# Designing a minibinder against ribonuclease VapC

Target, ribonuclease VapC from Actinomycetota: MTTAAQTRPVLVDTNVASYMLVRSGEQRALWSEHLLGRVLVIAVQTRVELLALPLTNNWGERKANRLVETLEGLPVVPVDVEVQQRYVALSAWGRRTGHAIGQPAQVADRWIAATALAHDLELATQDGHFDGIPDLKRLPAV

Starting binder, 71 residues: DDDDDDDDDDDDFRKFYKILLKAIEEWMKIFKSMYKLMKSSGFDDEEDIEDLKADYKKFKKLYEEIKKKLQ

Co-folded model of the target and the binder:
Amino acid sequence: MTTAAQTRPVLVDTNVASYMLVRSGEQRALWSEHLLGRVLVIAVQTRVELLALPLTNNWGERKANRLVETLEGLPVVPVDVEVQQRYVALSAWGRRTGHAIGQPAQVADRWIAATALAHDLELATQDGHFDGIPDLKRLPAV
Amino acid sequence: DDDDDDDDDDDDFRKFYKILLKAIEEWMKIFKSMYKLMKSSGFDDEEDIEDLKADYKKFKKLYEEIKKKLQ
């Protein structure tokens, strides 16, 4: 009847993706447990941010290329018209309500939230900037 | 055996830079599409436009820096 094949992918934000793909320790163990059995996807902007990590952290060549290989296996959710429309709506809603997602500094988070909303995906994050956004499904659920 | 050493000299960072440049190009195309959408749909509030422009400029600067590394 219902199978794991019908479980929607989980959109991971840049921090959670970093814990799963790059870092080790307690945060990686925690998120591996939260995300057990789930297919992970990232937003387009998250891919760019992850690929920039070797430059911002001054990584060596082998570590940078290992990241590239890991990201080749990580699906990216495209930015279609619905994602773009959700982005604009979040900006307007955030400015109207005073929510953090409407602030200029939160462009990256706004793209991530828009992607999750447009594709009805759970968002794996520990960032409070996503709290209180209507219809946004958080993982872990609050 | 005969070409392996030459490949090792350049391959590691050049492959990474090429992949990063392509990712930034795809992202910059999204900004252009978004700007067009906002202008044509009337959702072109000045603060939203400035946010997009600032983010675009950041990635364009990074793009040009990486292009120099691939010369």

The site on the target was mostly helical. It ran from a hydrophobic stretch around L51, L55 and V68, past V44, V48 and W111, to Q84, Y87 and V88, with the basic R95 and R110 nearby. The binder met it with two helices joined by a loop.

All structures and changes in binding described here came from prediction, with nothing measured at the bench. Each round mutated the running best and was compared with it.

## Round 1: E47->L

E47->L was predicted to be harmless but no improvement. On the binder's second helix, E47 had only grazed target R95, whereas leucine rested against target P104. Trading a marginal contact for a small hydrophobic one apparently mattered little, and the starting design remained the running best.

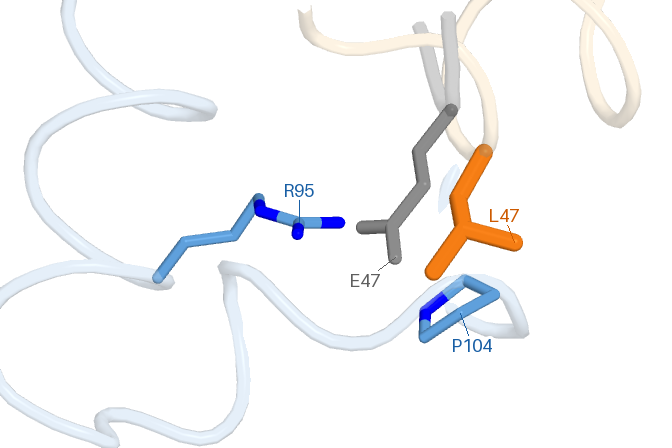
E47->L near target R95 and P104, with the old side chain in gray, the new one in orange and target residues in blue. These views use one predicted model apiece and draw its polar contacts as dashes; the text counts only contacts that most of the models share.

## Round 2: F16->P/S33->A/D51->E

With F16->P/S33->A/D51->E, the design was expected to be a weaker binder. In the first helix, F16 had lain against target L51, P54, L55, A64 and V68. Proline reached only target A64, N65 and V68, and it also tends to distort helices. Alanine could not make S33's hydrogen bond to target Q84, and E51 lacked D51's salt bridge to target R110. Any of these losses could have contributed, and the set was dropped.

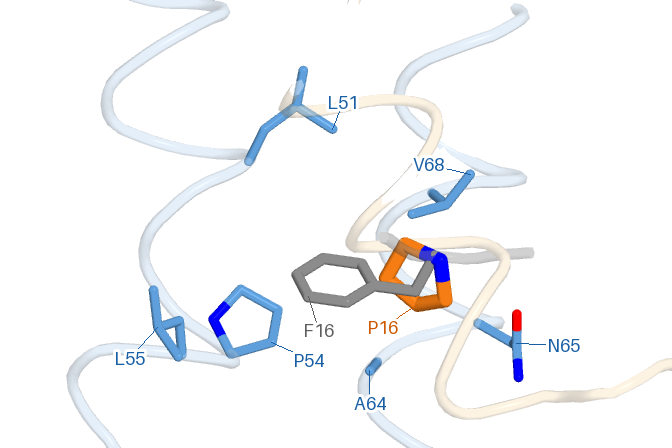
F16->P with target L51, P54, L55, A64, N65 and V68.

## Round 3: K15->R/S33->N/M34->V

The predicted effect of K15->R/S33->N/M34->V was negative, so none was kept. Binder M34 had stretched across target Q84, Y87, V88 and W111, but the shorter valine missed Y87 and V88. Binder N33 lost the hydrogen bond to target Q84, while position 15 only brushed target N65 with either side chain. The contacts pointed to positions 33 and 34 without separating them.

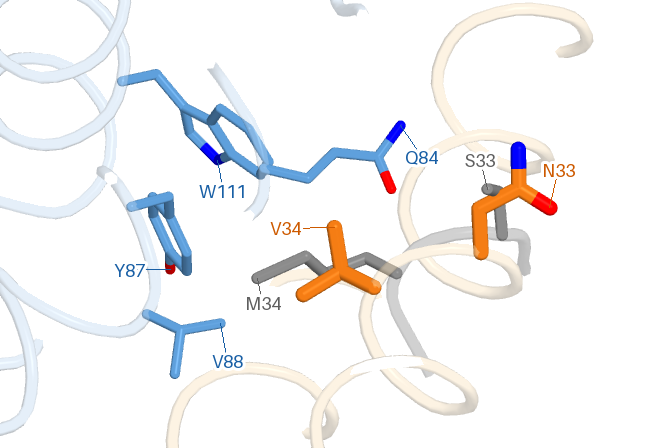
M34->V and S33->N with target Q84, Y87, V88 and W111.

## Round 4: F13->S/I30->T/M34->G

F13->S/I30->T/M34->G was predicted to be severely damaging. Serine gave up F13's contacts with target G60 and E61. Threonine kept target V79 but lost V44 and W111, and glycine left almost nothing of M34's packing. The binder shifted, and its W27 came away from target Q45 and V48. Removing so much hydrophobic bulk at once probably unseated the first helix, and the variant was discarded.

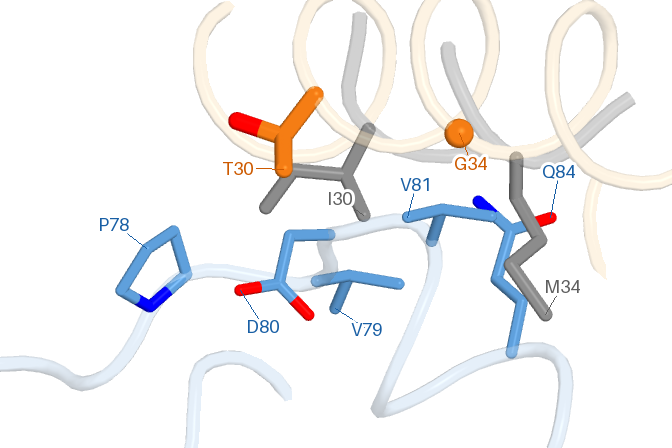
I30->T and M34->G with target P78, V79, D80, V81 and Q84, the old binder overlaid on the new pose.

## Round 5: M34->I

On its own, M34->I was expected to hurt. Isoleucine still met target Q84, Y87 and W111, but not V88. Elsewhere, binder S33 lost its hydrogen bond to target Q84, and binder D45 its salt bridge to target R95. Hydrophobicity alone was evidently insufficient: a flexible, unbranched chain seemed to fit this surface better. Methionine stayed.

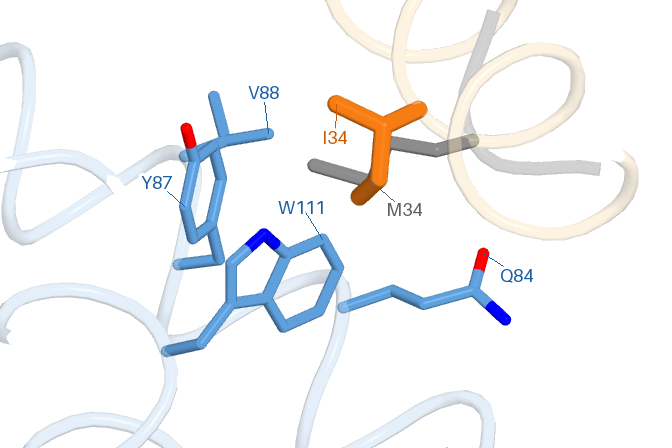
M34->I with target Q84, Y87, V88 and W111.

## Round 6: S33->E/M34->P/F59->L

The variant carrying S33->E/M34->P/F59->L was expected to be a much weaker binder and was set aside. Proline retained only target Q84 from methionine's partners and probably strained the helix. Glutamate did not reproduce serine's hydrogen bond to that glutamine. On the second helix, L59 hardly reached target V48, which phenylalanine had covered. The blame could not be divided among these changes.

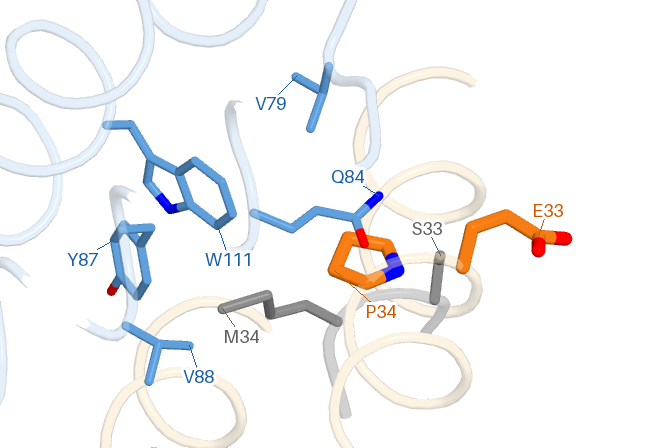
M34->P and S33->E with target V79, Q84, Y87, V88 and W111.

## Round 7: L20->K

L20->K was predicted to be very harmful. Binder L20 had nestled against target L51 and L55. With lysine, the complex could not be modelled reliably, so its new contacts were unknown. The likely cause was the cost of burying a charge against leucines, and L20 was retained.

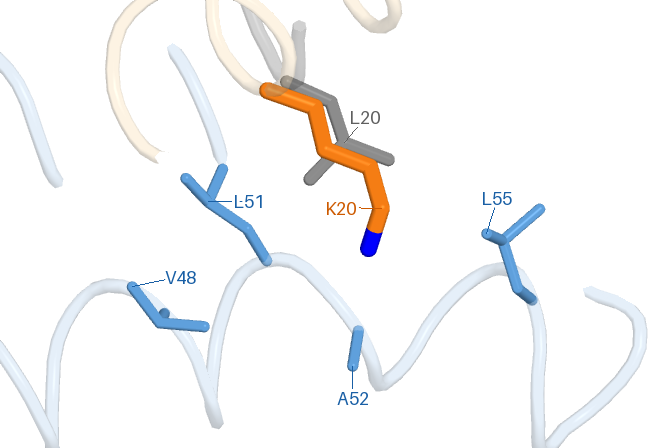
L20->K with target V48, L51, A52 and L55.

## Round 8: I19->A

I19->A was expected to help, and it gave a new running best. Isoleucine had touched target L51 and V68, whereas alanine touched only V68. However, binder K15 gained a salt bridge to target E69, and binder F16 gained a hydrogen bond, involving backbone, with target N65. The smaller side chain may have let the first helix settle closer, so that its neighbours gained more than it lost.

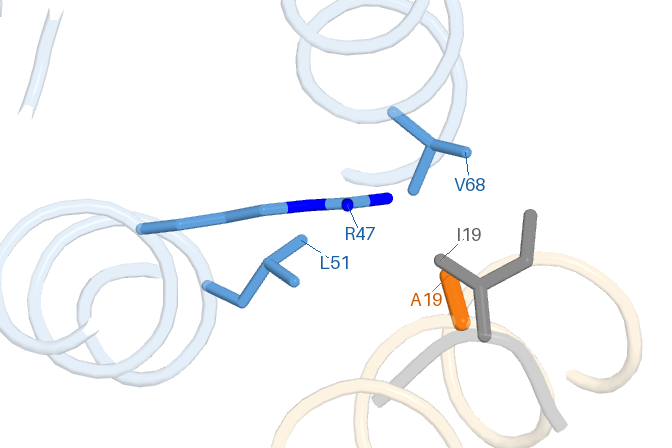
I19->A with target R47, L51 and V68.

## Round 9: F31->L

The predicted effect of F31->L was positive, and it joined I19->A in the running best. Binder F31 had made no lasting contact with the target, and leucine only skimmed target W111. Binder E26 gained a salt bridge to target R47, but binder L52 lost target Y87 and W111, and binder D55 lost target V107. These mixed changes did not clearly explain the gain.

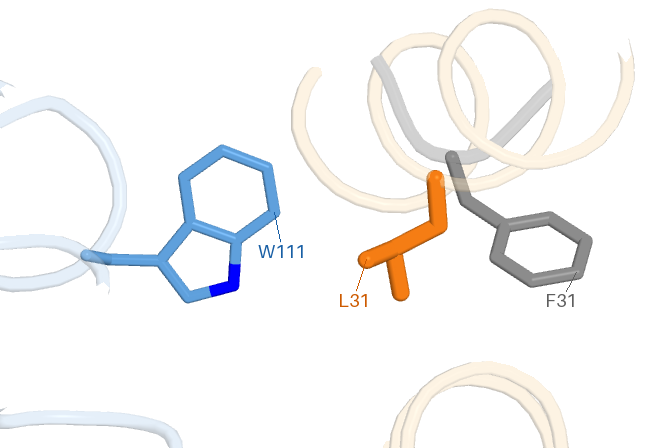
F31->L beside target W111.

## Round 10: K15->R

K15->R was predicted to be tolerated, without advantage. Arginine preserved lysine's salt bridge to target E69 and added one to target E72, but gave up packing against target N65 and V68. Either positive side chain seemed to suit this acidic edge, and lysine remained.

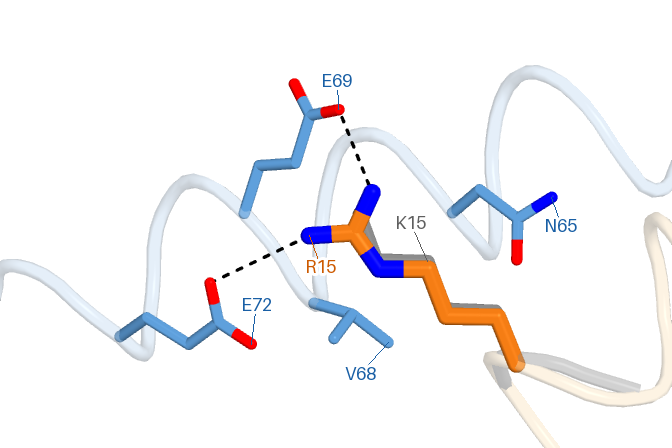
K15->R with target N65, V68, E69 and E72.

## Round 11: F16->Y/W27->Y/K53->V

For F16->Y/W27->Y/K53->V, the predicted effect was neutral. Both tyrosines kept the packing of the aromatic residues they replaced. Binder Y16 added a hydrogen bond to the backbone of target L51, and binder Y27 added one to target W111. Position 53 stayed clear of the target. The new bonds may only have repaid the cost of taking hydroxyls out of water, and the running best was unchanged.

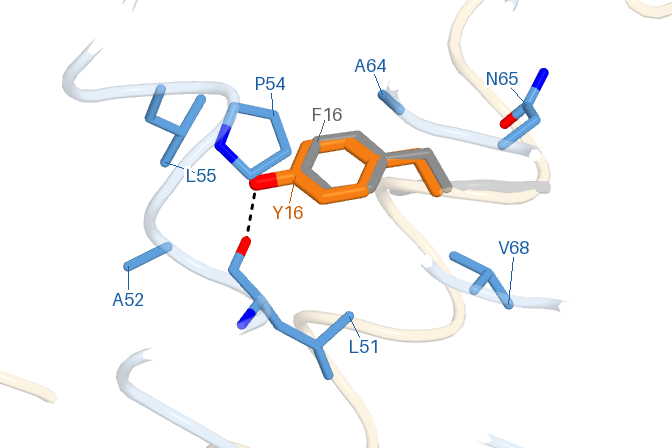
F16->Y with target L51, A52, P54, L55, A64, N65 and V68.

## Round 12: I30->A

I30->A was expected neither to help nor to hurt. Binder I30 had contacted target V44 and V79, and alanine held on to V79 alone. A large side chain thus appeared dispensable here, which cautioned against blaming round 4 on lost bulk at this position. Isoleucine was left in place.

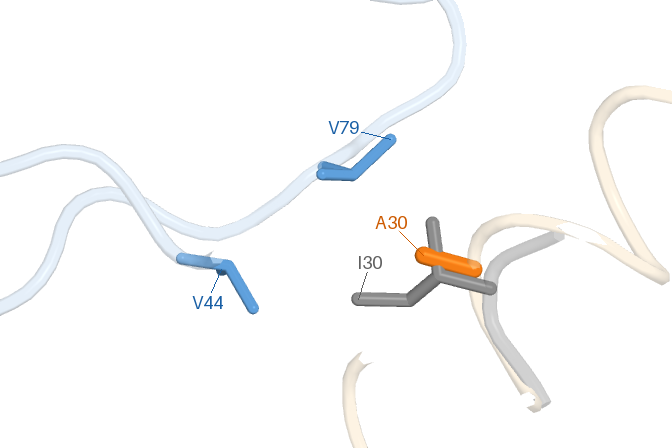
I30->A with target V44 and V79.

## Round 13: W27->Y

By itself, W27->Y was predicted to be harmless, though not helpful. Like tryptophan, tyrosine lay against target V44, Q45, V48 and W111. It again hydrogen-bonded to target W111, which binder I30 now also reached. This pocket seemed to accept either ring, and the mutation was not adopted in this round.

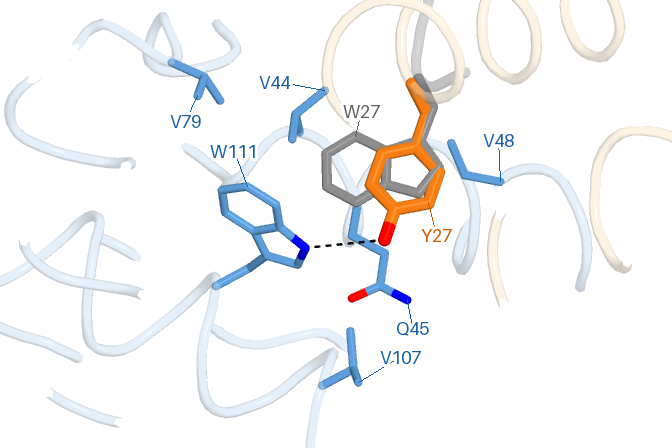
W27->Y with target V44, Q45, V48, V79, V107 and W111.

## Round 14: D12->Y/F43->M/L62->N

D12->Y/F43->M/L62->N was predicted to be damaging and was not carried forward. Tyrosine removed the repulsion between binder D12 and target E61, but also lost a hydrogen bond, involving backbone, with target N65. In the loop, M43 touched target V88 as phenylalanine had. On the second helix, N62 lost leucine's faint contact with target L55, and binder M38 separately lost target V88. Relieving a like-charge pair apparently did not outweigh the accompanying changes.

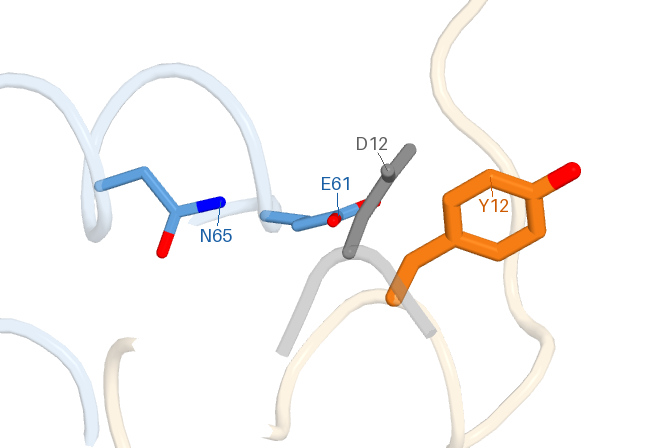
D12->Y with target E61 and N65.

## Round 15: D9->L/W27->Y/L37->Y

D9->L/W27->Y/L37->Y was predicted to be advantageous, and all three mutations entered the running best. Binder L37 had only just reached target Q84, whereas tyrosine spread across target V81, Q84, Q85 and V88. Binder Y27 repeated its hydrogen bond to target W111, and position 9 made no persistent contact before or after. Since W27->Y alone had been neutral, the broad ring at 37 was the most plausible contributor, although it was never tested separately.

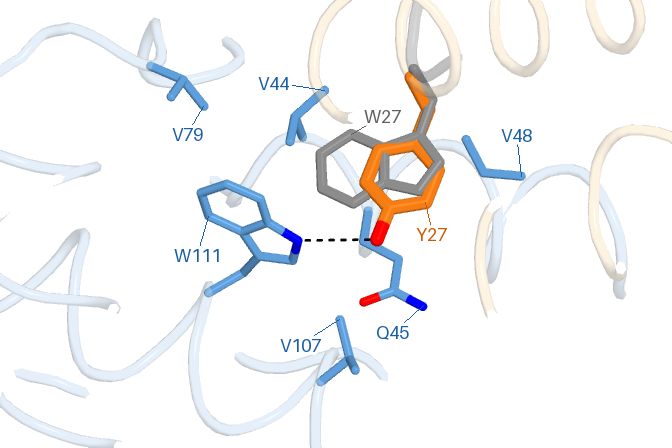
W27->Y with target V44, Q45, V48, V79, V107 and W111.

## Round 16: K15->R

In this background, K15->R again left predicted binding about the same. Arginine paired with target E69 and E72, where lysine had paired with E69 and leaned on target N65. An extra salt bridge probably earns little when water competes for the charges, and lysine was kept.

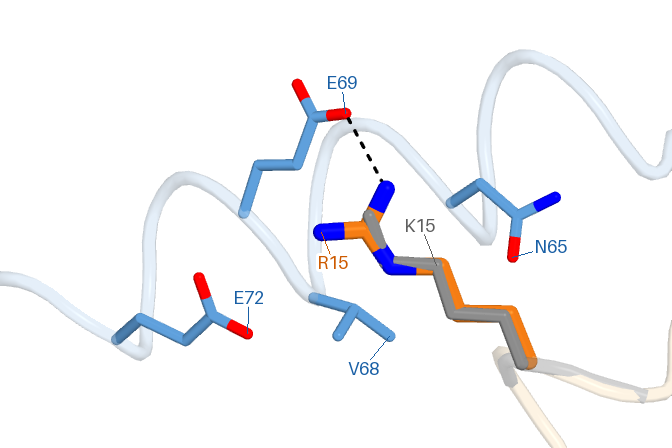
K15->R among target N65, V68, E69 and E72.

## Round 17: D48->T

D48->T was predicted to be tolerated but brought no gain. Binder D48 had made a hydrogen bond to target S91 and a salt bridge to target R95. Threonine hydrogen-bonded to both and also touched target Y87. A neutral polar group could apparently stand in for the charge, and the running best kept aspartate.

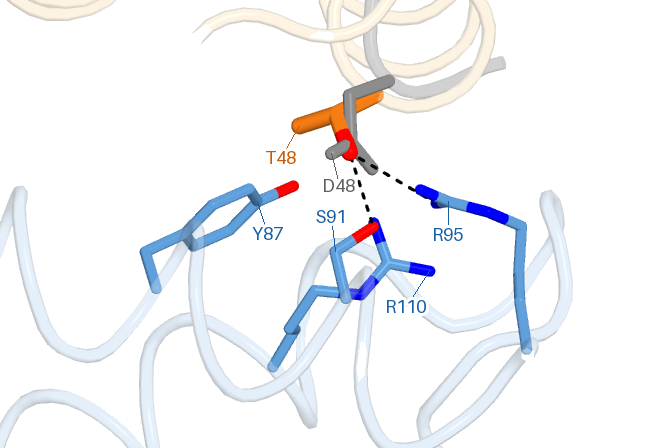
D48->T with target Y87, S91, R95 and R110.

## The final design

The best design overall came from round 15 and carried D9->L/I19->A/W27->Y/F31->L/L37->Y. It was expected to be a much stronger binder than the starting design, and its interface was modelled with confidence.

Final binder: DDDDDDDDLDDDFRKFYKALLKAIEEYMKILKSMYKYMKSSGFDDEEDIEDLKADYKKFKKLYEEIKKKLQ

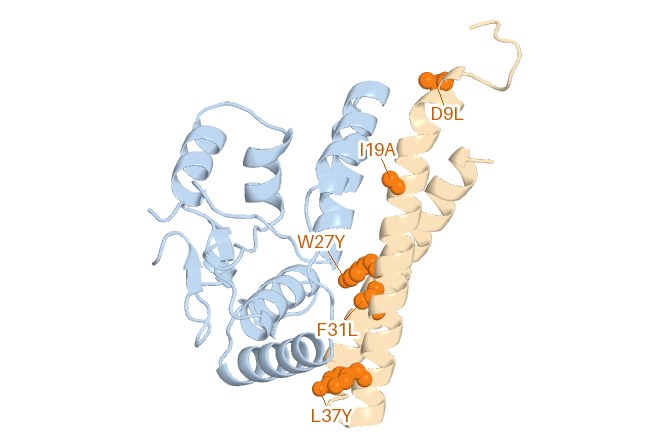
The whole final complex, with the target in pale blue, the binder in pale orange and side chains that differ from the start as orange spheres.

## What this target wants from a binder

The predictions favored a largely hydrophobic face on the binder's first helix. This meant an aromatic ring at 16 and leucine at 20 against target L51 and L55, tryptophan or tyrosine at 27 against target V44, V48 and W111, and methionine at 34 against target Q84, Y87 and W111. Tyrosine at 37, covering target V81, Q84, Q85 and V88, belonged to a favorable combination. Bigger was not always better: alanine was preferred to isoleucine at 19 and leucine to phenylalanine at 31, while alanine sufficed at 30.

Around this core, the modelled interface paired binder K15 with target E69, binder E26 with target R47, acidic binder residues 45, 47 and 48 with target R95, and binder D51 with target R110. Binder S33 hydrogen-bonded to target Q84. Single substitutions at 15, 47 and 48 changed little, suggesting some freedom at these polar positions.

The predictions argued most directly against lysine at 20 and isoleucine at 34. Shorter residues at 34, prolines in the first helix and replacements of S33 also looked unfavorable, though these were seen only in combination with other mutations.